Biochemist: The target is an MpsC domain-containing protein from Chamaesiphon, annotated as part of a Na+-translocating membrane potential-generating system, and the binder is a nanobody.

Target sequence, possibly a single domain: MVNAELTVGQLERKLSQKLQALYKEKLGHRPSQITCKLFDQKVVIIIEDSITPTEQLLLATGDNRLAEQVRSNLDEAIAPYIRETIEQILEAKVEDLLIDATIETGRMAIVTVLADNPIARKIEATPKGKKLPKASAIPFS

Starting nanobody: EVQLVESGGGLVQTGDSLRLSCAASGSGFEDMYPAWFRQAPGKQRELVARVFNRRENDYADFAKVRFTISRDTAKQTVYLQMSSLRPEDTAVYYCAVSDVFPAYWGQGTQVTVSS

Backbone model:
């Protein structure tokens, strides 16, 4: 049984881990880092080292235009899987999925707009004796 | 590491109800997201329903009113209750669990709905 009591940070890390696995499974290449940040009804995802070995070879031989075309086609092909992963992990429908990449730096960015706020467990900063406003409990509502 | 076995399919008539069961064995099931898919001959496999833990379960449009997915964690079992069945519901129904995407699939159970 999967318990729905995950914090925002736990959701972000789980999404990063699942997206890493997705890229390895579908593209045969594991990015060096995926960072996910949830805010309001949005998710920003930055992927480092997103370039596959095939694309790297094309760049090395001077076929930059072809490498860019391959990147665009791969992004289109993997987008449905990215959408499905986001929806399952965040339990929220994706309204928009915007993808762009800078092939020269190997960086990829994904901006997602959700139909609903993800449900996350609120973190209260009580371990250090602080009283904090409940502002962190509102970002997803 | 998870094995899934569907049961409960069969031949029924239009308007009948049918309950599909999916028994999971192995480890890791509790950390995964179960779902039901179906595939009619010559068509692509399509989502029927998937479990959400923090809000209402997710249903395809054709299933929203007539089908209900549920889970019994103690038995490691997922159910699909189908009612008001129609001939167009004829398909092989597959149980699946997701890790990143549906990673484990059952062998499928045939549901045939006659006129």
């Amino acid at each position: 049984m999967v318990n729905a009591e995950l914090t925002v940070g736990q959701l972000e890390r789980k999404l990063s881990q699942k997206l890493q696995a997705l890229y390895k499974e579908k593209l045969g290449h594991r990015p060096s880092q995926i960072t996910c940040k949830l805010f309001d009804q949005k998710v920003v995802i930055i992927i480092e080292d997103s370039i596959t070995p095939t694309e790297q070879l094309l760049l090395a031989t001077g076929d930059n235009r072809l490498a860019e075309q391959v990147r665009s086609n791969l992004d289109e092909a993997i987008a449905p899987y990215i959408r499905e992963t986001i929806e399952q992990i965040l339990e929220a429908k994706v309204e928009d999925l915007l993808i762009d990449a800078t092939i020269e730096t190997g960086r990829m960015a994904i901006v997602t707009v959700l139909a609903d706020n993800p449900i996350a467990r609120k973190i209260e900063a009580t371990p250090k004796g602080k009283k904090l406003p409940k502002a962190s409990a509102i970002p997803f509502s | 590491e998870v094995q899934l076995v569907e049961s409960g399919g069969g031949l029924v008539q239009t308007g009948d109800s049918l309950r599909l069961s999916c028994a999971a064995s192995g480890s890791g099931f509790e950390d995964m997201y179960p779902a039901w898919f179906r595939q009619a001959p010559g068509k692509q496999r399509e989502l029927v329903a998937r479990v959400f833990n923090r809000r209402e379960n997710d249903y395809a449009d054709f299933a929203k009113v007539r089908f209900t997915i549920s889970r019994d964690t103690a038995k490691q079992t997922v159910y699909l209750q189908m009612s008001s069945l129609r001939p167009e519901d004829t398909a092989v129904y597959y149980c699946a669990v997701s890790d990143v995407f549906p990673a484990y699939w059952g062998q499928g159970t045939q549901v045939t709905v006659s006129s």

How does it sit?

Structural biologist: All structures and binding effects here come from computation rather than measurement. Numbering runs sequentially along each chain, without an antibody scheme. The nanobody's CDR2 lies against the target's Gln88 and Glu91, with salt bridges to Glu87, Glu91, Lys93 and Asp116. CDR3 meets the target helix bearing Lys18, Leu22 and Glu25, while CDR1 reaches target Met1, Lys14 and Gln88.

Biochemist: What happens with F52W in CDR2, plus D99E and P102T in CDR3?

Structural biologist: The variant is predicted to bind worse, and its position is uncertain. Binder Phe52 originally packs against target Gln88 and Glu91, Asp99 pairs with target Lys18, and Pro102 has no consistent contact. A bulkier ring or longer acid might fit poorly, but their effects cannot be separated.

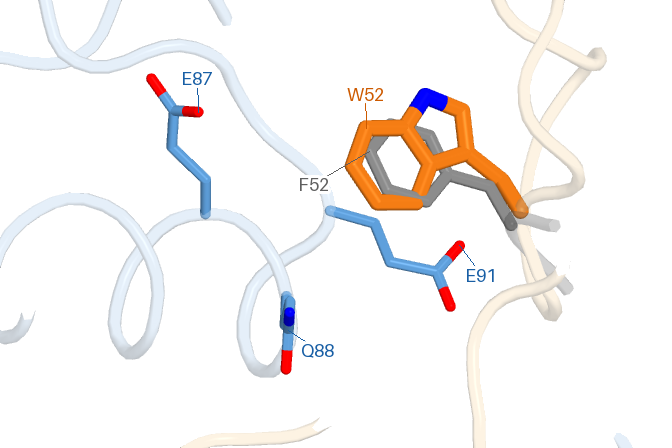
F52W near target Glu87, Gln88 and Glu91, with the old side chain gray, the new one orange and target residues blue. In every panel, a dashed line is a polar contact in that particular model; the discussion ignores those that don't recur across predictions.

Biochemist: And D31Y in CDR1 with N53F in CDR2?

Structural biologist: The modelled interaction gets stronger. Binder Asp31 only grazes target Val2, whereas Tyr31 packs against it and makes a backbone hydrogen bond to Asn3. Binder Phe53 keeps the backbone bond to target Glu91 and adds packing on Asn3 and Ala4. Together the rings probably cover the target's N-terminus better. This becomes the current lead.

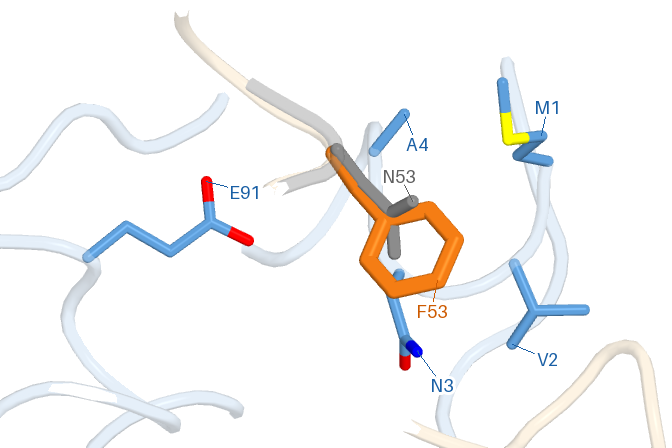
N53F beside target Met1 through Ala4 and Glu91.

Biochemist: What about F52G and F53N, both in CDR2?

Structural biologist: They are predicted to be very damaging, leaving no reliable placement. They remove the ring against target Gln88 and Glu91 and the ring against Asn3 and Ala4, so lost packing is a plausible cause.

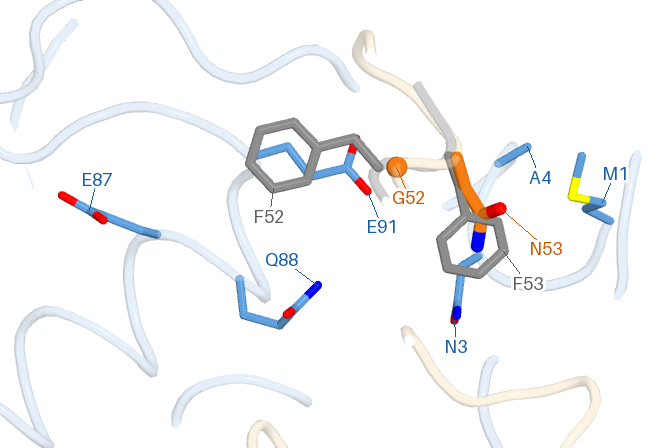
F53N and F52G overlaid on the earlier pose, near target Asn3, Ala4, Gln88 and Glu91.

Biochemist: Suppose CDR2 takes F52Y, F53N and R55L?

Structural biologist: That is far inferior by the score, with no dependable pose. Binder Arg55 normally forms a salt bridge with target Asp116 and hydrogen bonds to the backbone of Glu91 and Asn117. Leucine's side chain can do neither, though the two ring replacements may also contribute.

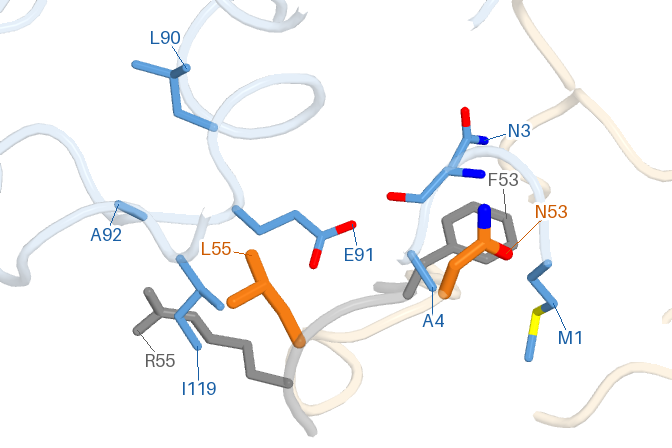
R55L and F53N overlaid on the earlier pose, near target Asn3, Glu91 and Ile119.

Biochemist: How does Y33P in CDR1 fare?

Structural biologist: It is predicted to destabilize the complex. Binder Tyr33 hydrogen-bonds to target Asn3 and Lys14 and packs against both, plus Gln88 and Ile89. Proline retains only the Gln88 packing, and binder Val51 loses its backbone bond to that residue. Proline's short reach and constrained backbone could explain this.

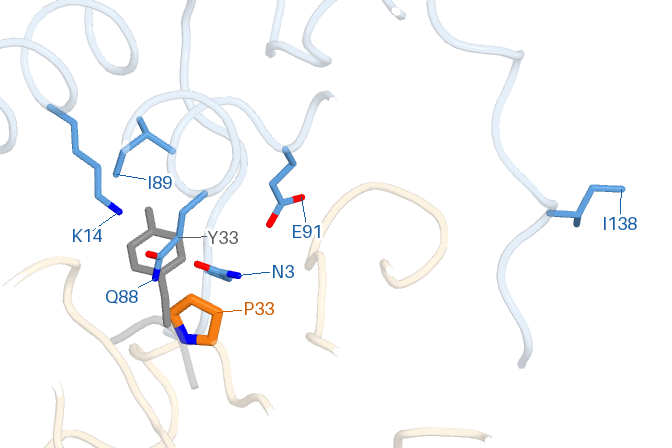
Y33P among target Asn3, Lys14, Gln88 and Ile89.

Biochemist: And D99Q in CDR3?

Structural biologist: It is predicted to bind much worse, with no clear docking position. Binder Asp99 has a salt bridge and a backbone hydrogen bond to target Lys18. Glutamine is longer and neutral, so the missing charge is a likely factor.

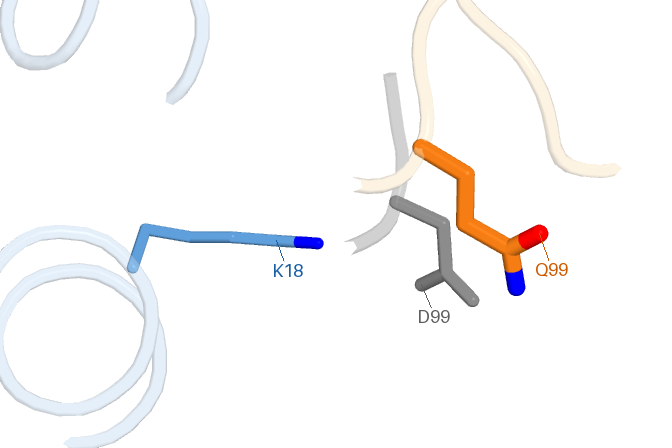
D99Q beside target Lys18.

Biochemist: What does R55M do in CDR2?

Structural biologist: The modelled interaction gets much weaker, and the pose becomes unreliable. Methionine could mimic arginine's packing on target Glu91 and Ile119, but not its backbone-directed hydrogen bonds or salt bridge to Asp116. This single replacement suggests that arginine's charged tip matters.

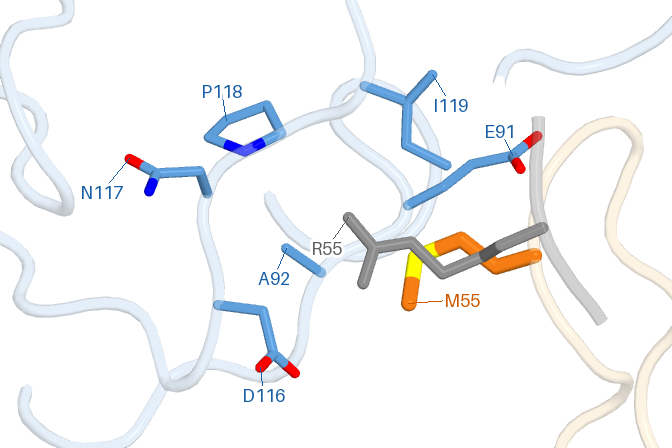
R55M near target Glu91, Asp116, Asn117 and Ile119.

Biochemist: What about Y33N in CDR1 with R55Y in CDR2?

Structural biologist: The pair is predicted to destabilize the complex severely, and no trustworthy pose emerges. Asparagine lacks the ring that lies against target Lys14, Gln88 and Ile89, while tyrosine cannot balance the charge of target Asp116. Either loss could matter.

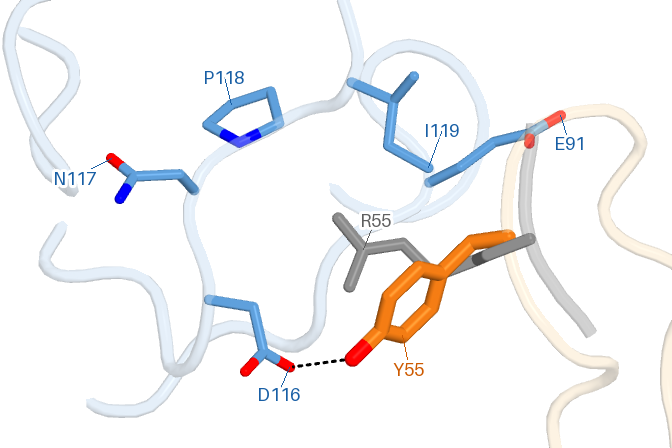
R55Y near target Glu91, Asp116, Asn117 and Ile119.

Biochemist: Does F52R in CDR2 suit the nearby acids?

Structural biologist: It is predicted to be highly damaging, with the binder's location unresolved. Phenylalanine offers a flat face to target Gln88 and Glu91. I infer that this spot needs that shape more than a flexible, positive side chain.

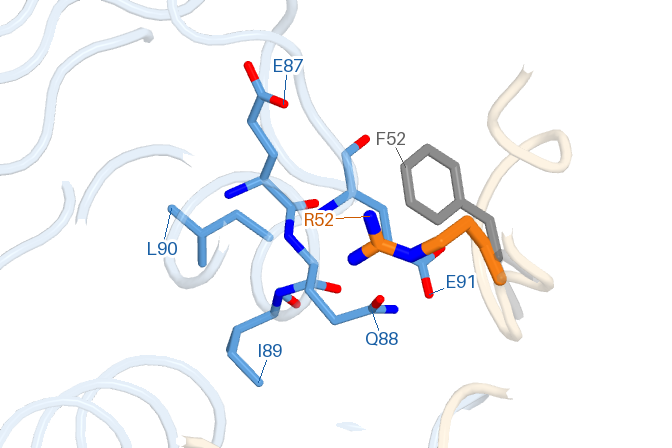
F52R overlaid on the earlier pose, near target Glu87, Gln88 and Glu91.

Biochemist: And F52G, F53N and R55I together in CDR2?

Structural biologist: By the score, that is greatly inferior, with no convincing pose. Both rings go, along with arginine's bonds to the target. The first two replacements already fare badly together, so this says little about isoleucine.

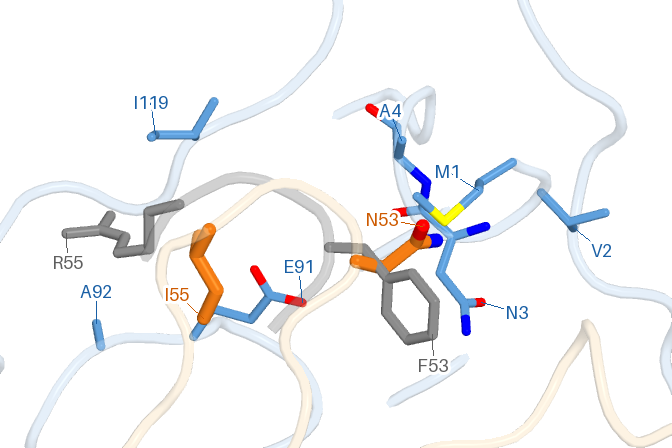
R55I and F53N overlaid on the earlier pose, near target Asn3, Glu91 and Ile119.

Biochemist: What comes of V100G in CDR3?

Structural biologist: It is predicted to be advantageous. In the current lead, binder Val100 just brushes target Lys18. With glycine the nanobody shifts, and the backbone here hydrogen-bonds to target Thr85 and Gln88. Binder Ser98 also bonds to Gln88, although Val51 stops doing so, and Tyr33 trades target Lys14 and Ile89 for Glu91. Removing the side chain probably lets the loop settle against the helix. Gly100 joins the current lead.

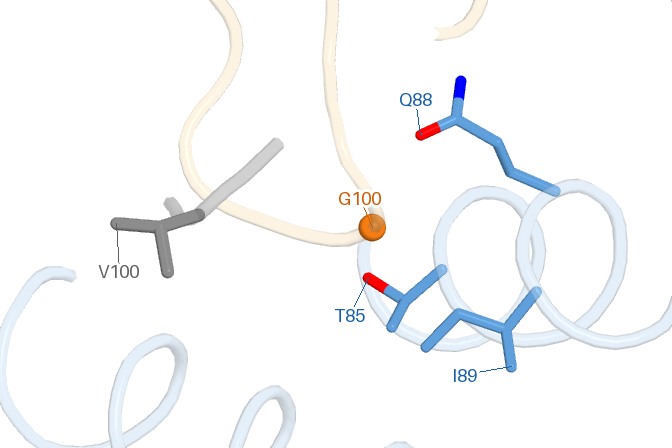
V100G near target Thr85, Gln88 and Ile89, with the old binder overlaid on the new pose.

Biochemist: How about Y33T, F53W and D99E, one in each CDR?

Structural biologist: The modelled interaction gets weaker. Binder Thr33 bonds to target Gln88 but gives up tyrosine's contacts with Asn3 and Glu91. Binder Trp53 adds packing on target Val2, and the salt bridge from position 99 moves from target Lys14 to Lys18. The Ser98 bond to target Gln88 and the Gly100 bond to Thr85 disappear, and binder Asp58 nears the similarly charged target Glu87. These losses may outweigh the gains.

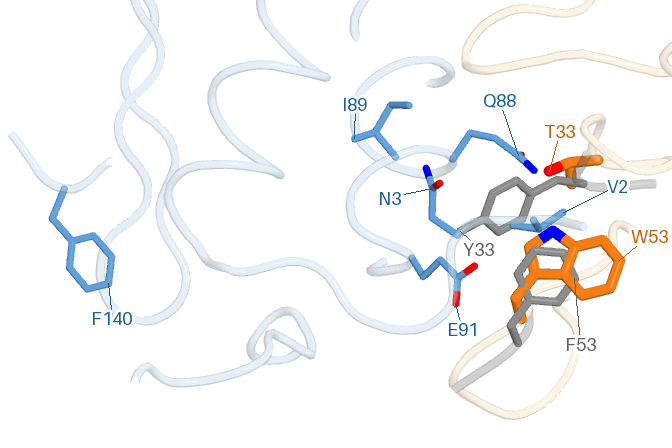
Y33T and F53W near target Val2, Asn3, Gln88 and Glu91.

Biochemist: And Y33D in CDR1 with F52P and D58L in CDR2?

Structural biologist: That variant is predicted to bind far worse and cannot be placed with confidence. It removes two rings from target Glu91, potentially sets an acid beside it, and gives up binder Asp58's salt bridge to target Lys93. No single cause is isolated.

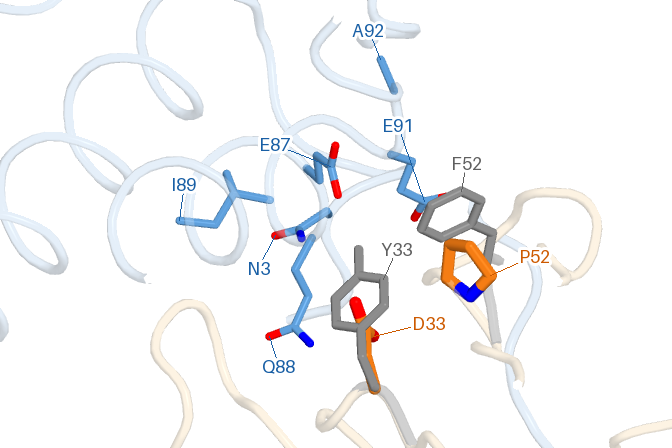
Y33D and F52P overlaid on the earlier pose, near target Asn3, Gln88 and Glu91.

Biochemist: What about Y33L in CDR1 with R54K and D58N in CDR2?

Structural biologist: These are predicted to stabilize the complex. Binder Leu33 packs on target Gln88 and Glu91 without tyrosine's hydrogen bonds. Lys54 keeps its backbone bond to target Glu91 and packing on Glu91 and Ile119, but lacks arginine's salt bridge. Asn58 gives up the target Lys93 bridge and makes little contact. Meanwhile, binder framework Phe37, Arg50 and Phe52 gain packing on target Glu84, Gln88 and Ala92, respectively. A closer fit may compensate for the lost polar bonds, though no one replacement earns the credit. All three enter the current lead.

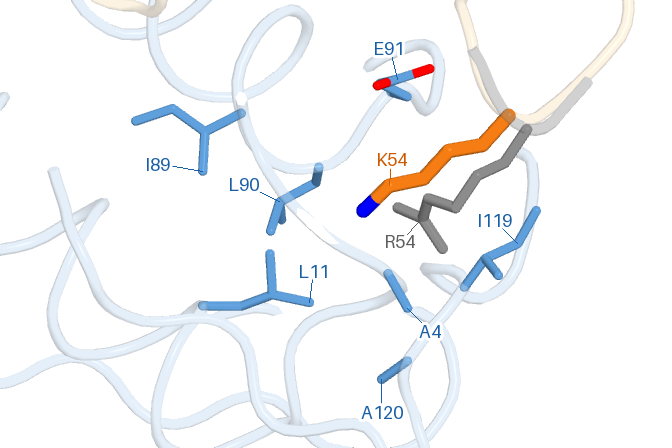
R54K near target Ala4, Glu91 and Ile119.

Biochemist: And Y31L and L33Q in CDR1 with R55Y in CDR2?

Structural biologist: The modelled interaction gets far weaker. Binder Tyr31 now rests on target Met1, whereas leucine scarcely reaches Val2. Binder Gln33 adds hydrogen bonds to target Gln88 and Glu91. Tyr55 still packs on target Glu91 and Ile119 but loses arginine's hydrogen bonds and Asp116 bridge, which I suspect is the main cost.

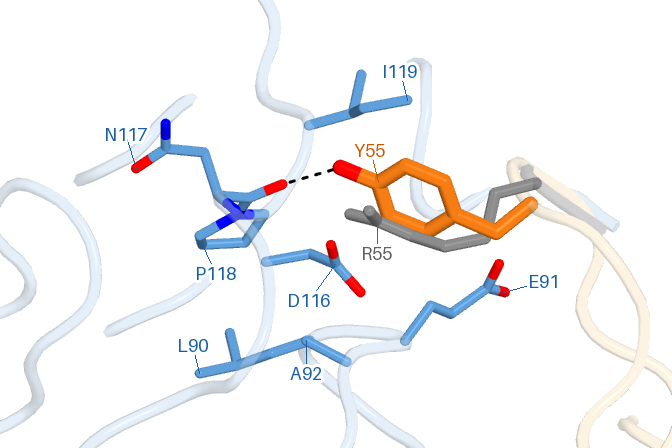
R55Y beside target Glu91, Asp116, Asn117 and Ile119.

Biochemist: What does R55F in CDR2 do alone?

Structural biologist: It is predicted to be severely damaging. The pose shifts, and the ring lies against target Glu91 and Arg121, with none of arginine's polar bonds. Binder Phe52 and Lys54 also lose target Ala92 and Ile119, respectively, despite some new packing elsewhere. As with methionine, packing seems a poor substitute for the charged tip.

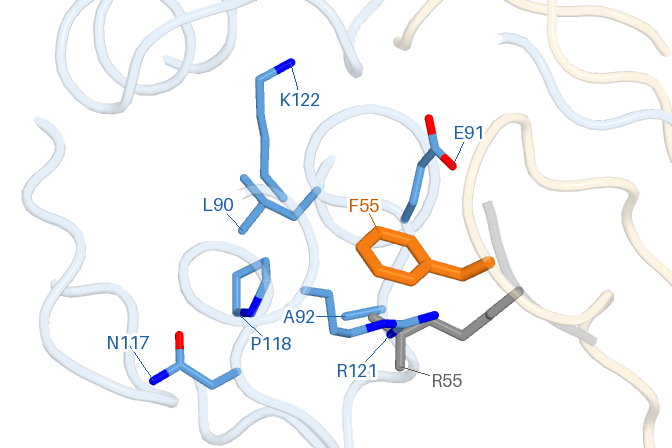
R55F near target Glu91, Asn117 and Arg121.

Biochemist: And R50L and R55L in CDR2 with D99Y in CDR3?

Structural biologist: The result is much inferior by the score, with no credible pose. Binder Arg50 pairs with target Glu84 and Glu87, Arg55 with Asp116, and Asp99 with Lys14. Neutralizing all three probably removes too much charge complementarity.

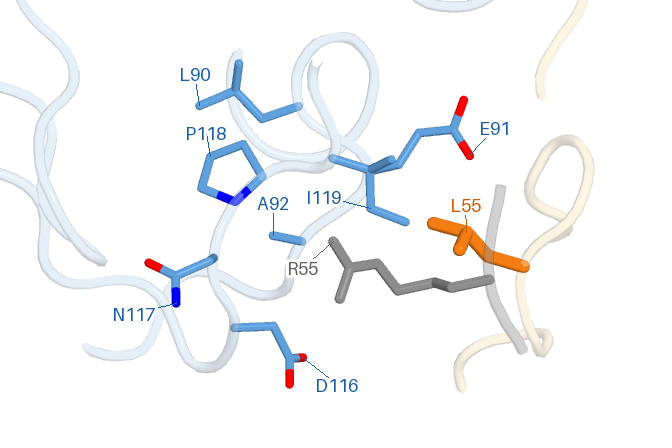
R55L overlaid on the earlier pose, near target Glu91, Asp116 and Ile119.

Biochemist: Which design comes out best overall?

Structural biologist: The one carrying D31Y, Y33L, N53F, R54K, D58N and V100G. It is predicted to bind far better than the starting nanobody, with moderate confidence in the interface.

Its sequence: EVQLVESGGGLVQTGDSLRLSCAASGSGFEYMLPAWFRQAPGKQRELVARVFFKRENNYADFAKVRFTISRDTAKQTVYLQMSSLRPEDTAVYYCAVSDGFPAYWGQGTQVTVSS

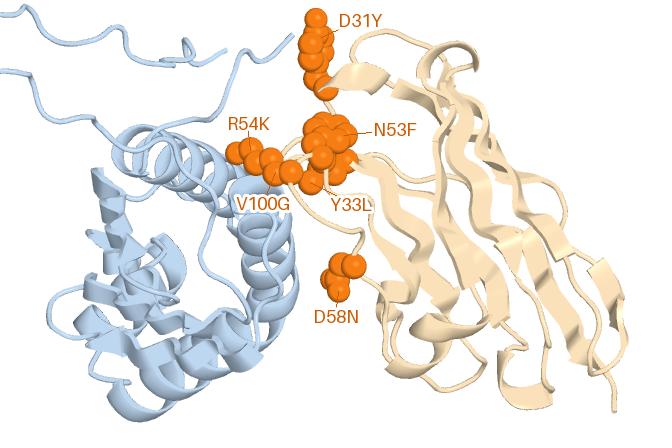
The whole final complex, with the target pale blue, the binder pale orange and side chains that differ from the start as orange spheres.

Biochemist: So what does this target want from a binder?

Structural biologist: The predictions favor charged anchors around a closely packed center. On the binder, that means Arg55 for target Asp116 and the neighboring backbone, an acid at 99 for Lys14 or Lys18, preferably aspartate, and probably Arg50 for Glu84 and Glu87. Binder Phe52 and Leu33 cover the area around target Gln88 and Glu91, while the backbone at 53 and 54 bonds to Glu91. Glycine at 100 lets CDR3 bond to target Thr85 and Gln88, and binder Phe101 rests on Ala21, Leu22 and Glu25. Rings at binder positions 31 and 53 are favored as a pair.

The predictions argue against hydrophobic substitutes for binder Arg55, glutamine at 99, arginine at 52 and proline at 33. Not every salt bridge needs keeping, since the best design does without the original ones from binder positions 54 and 58.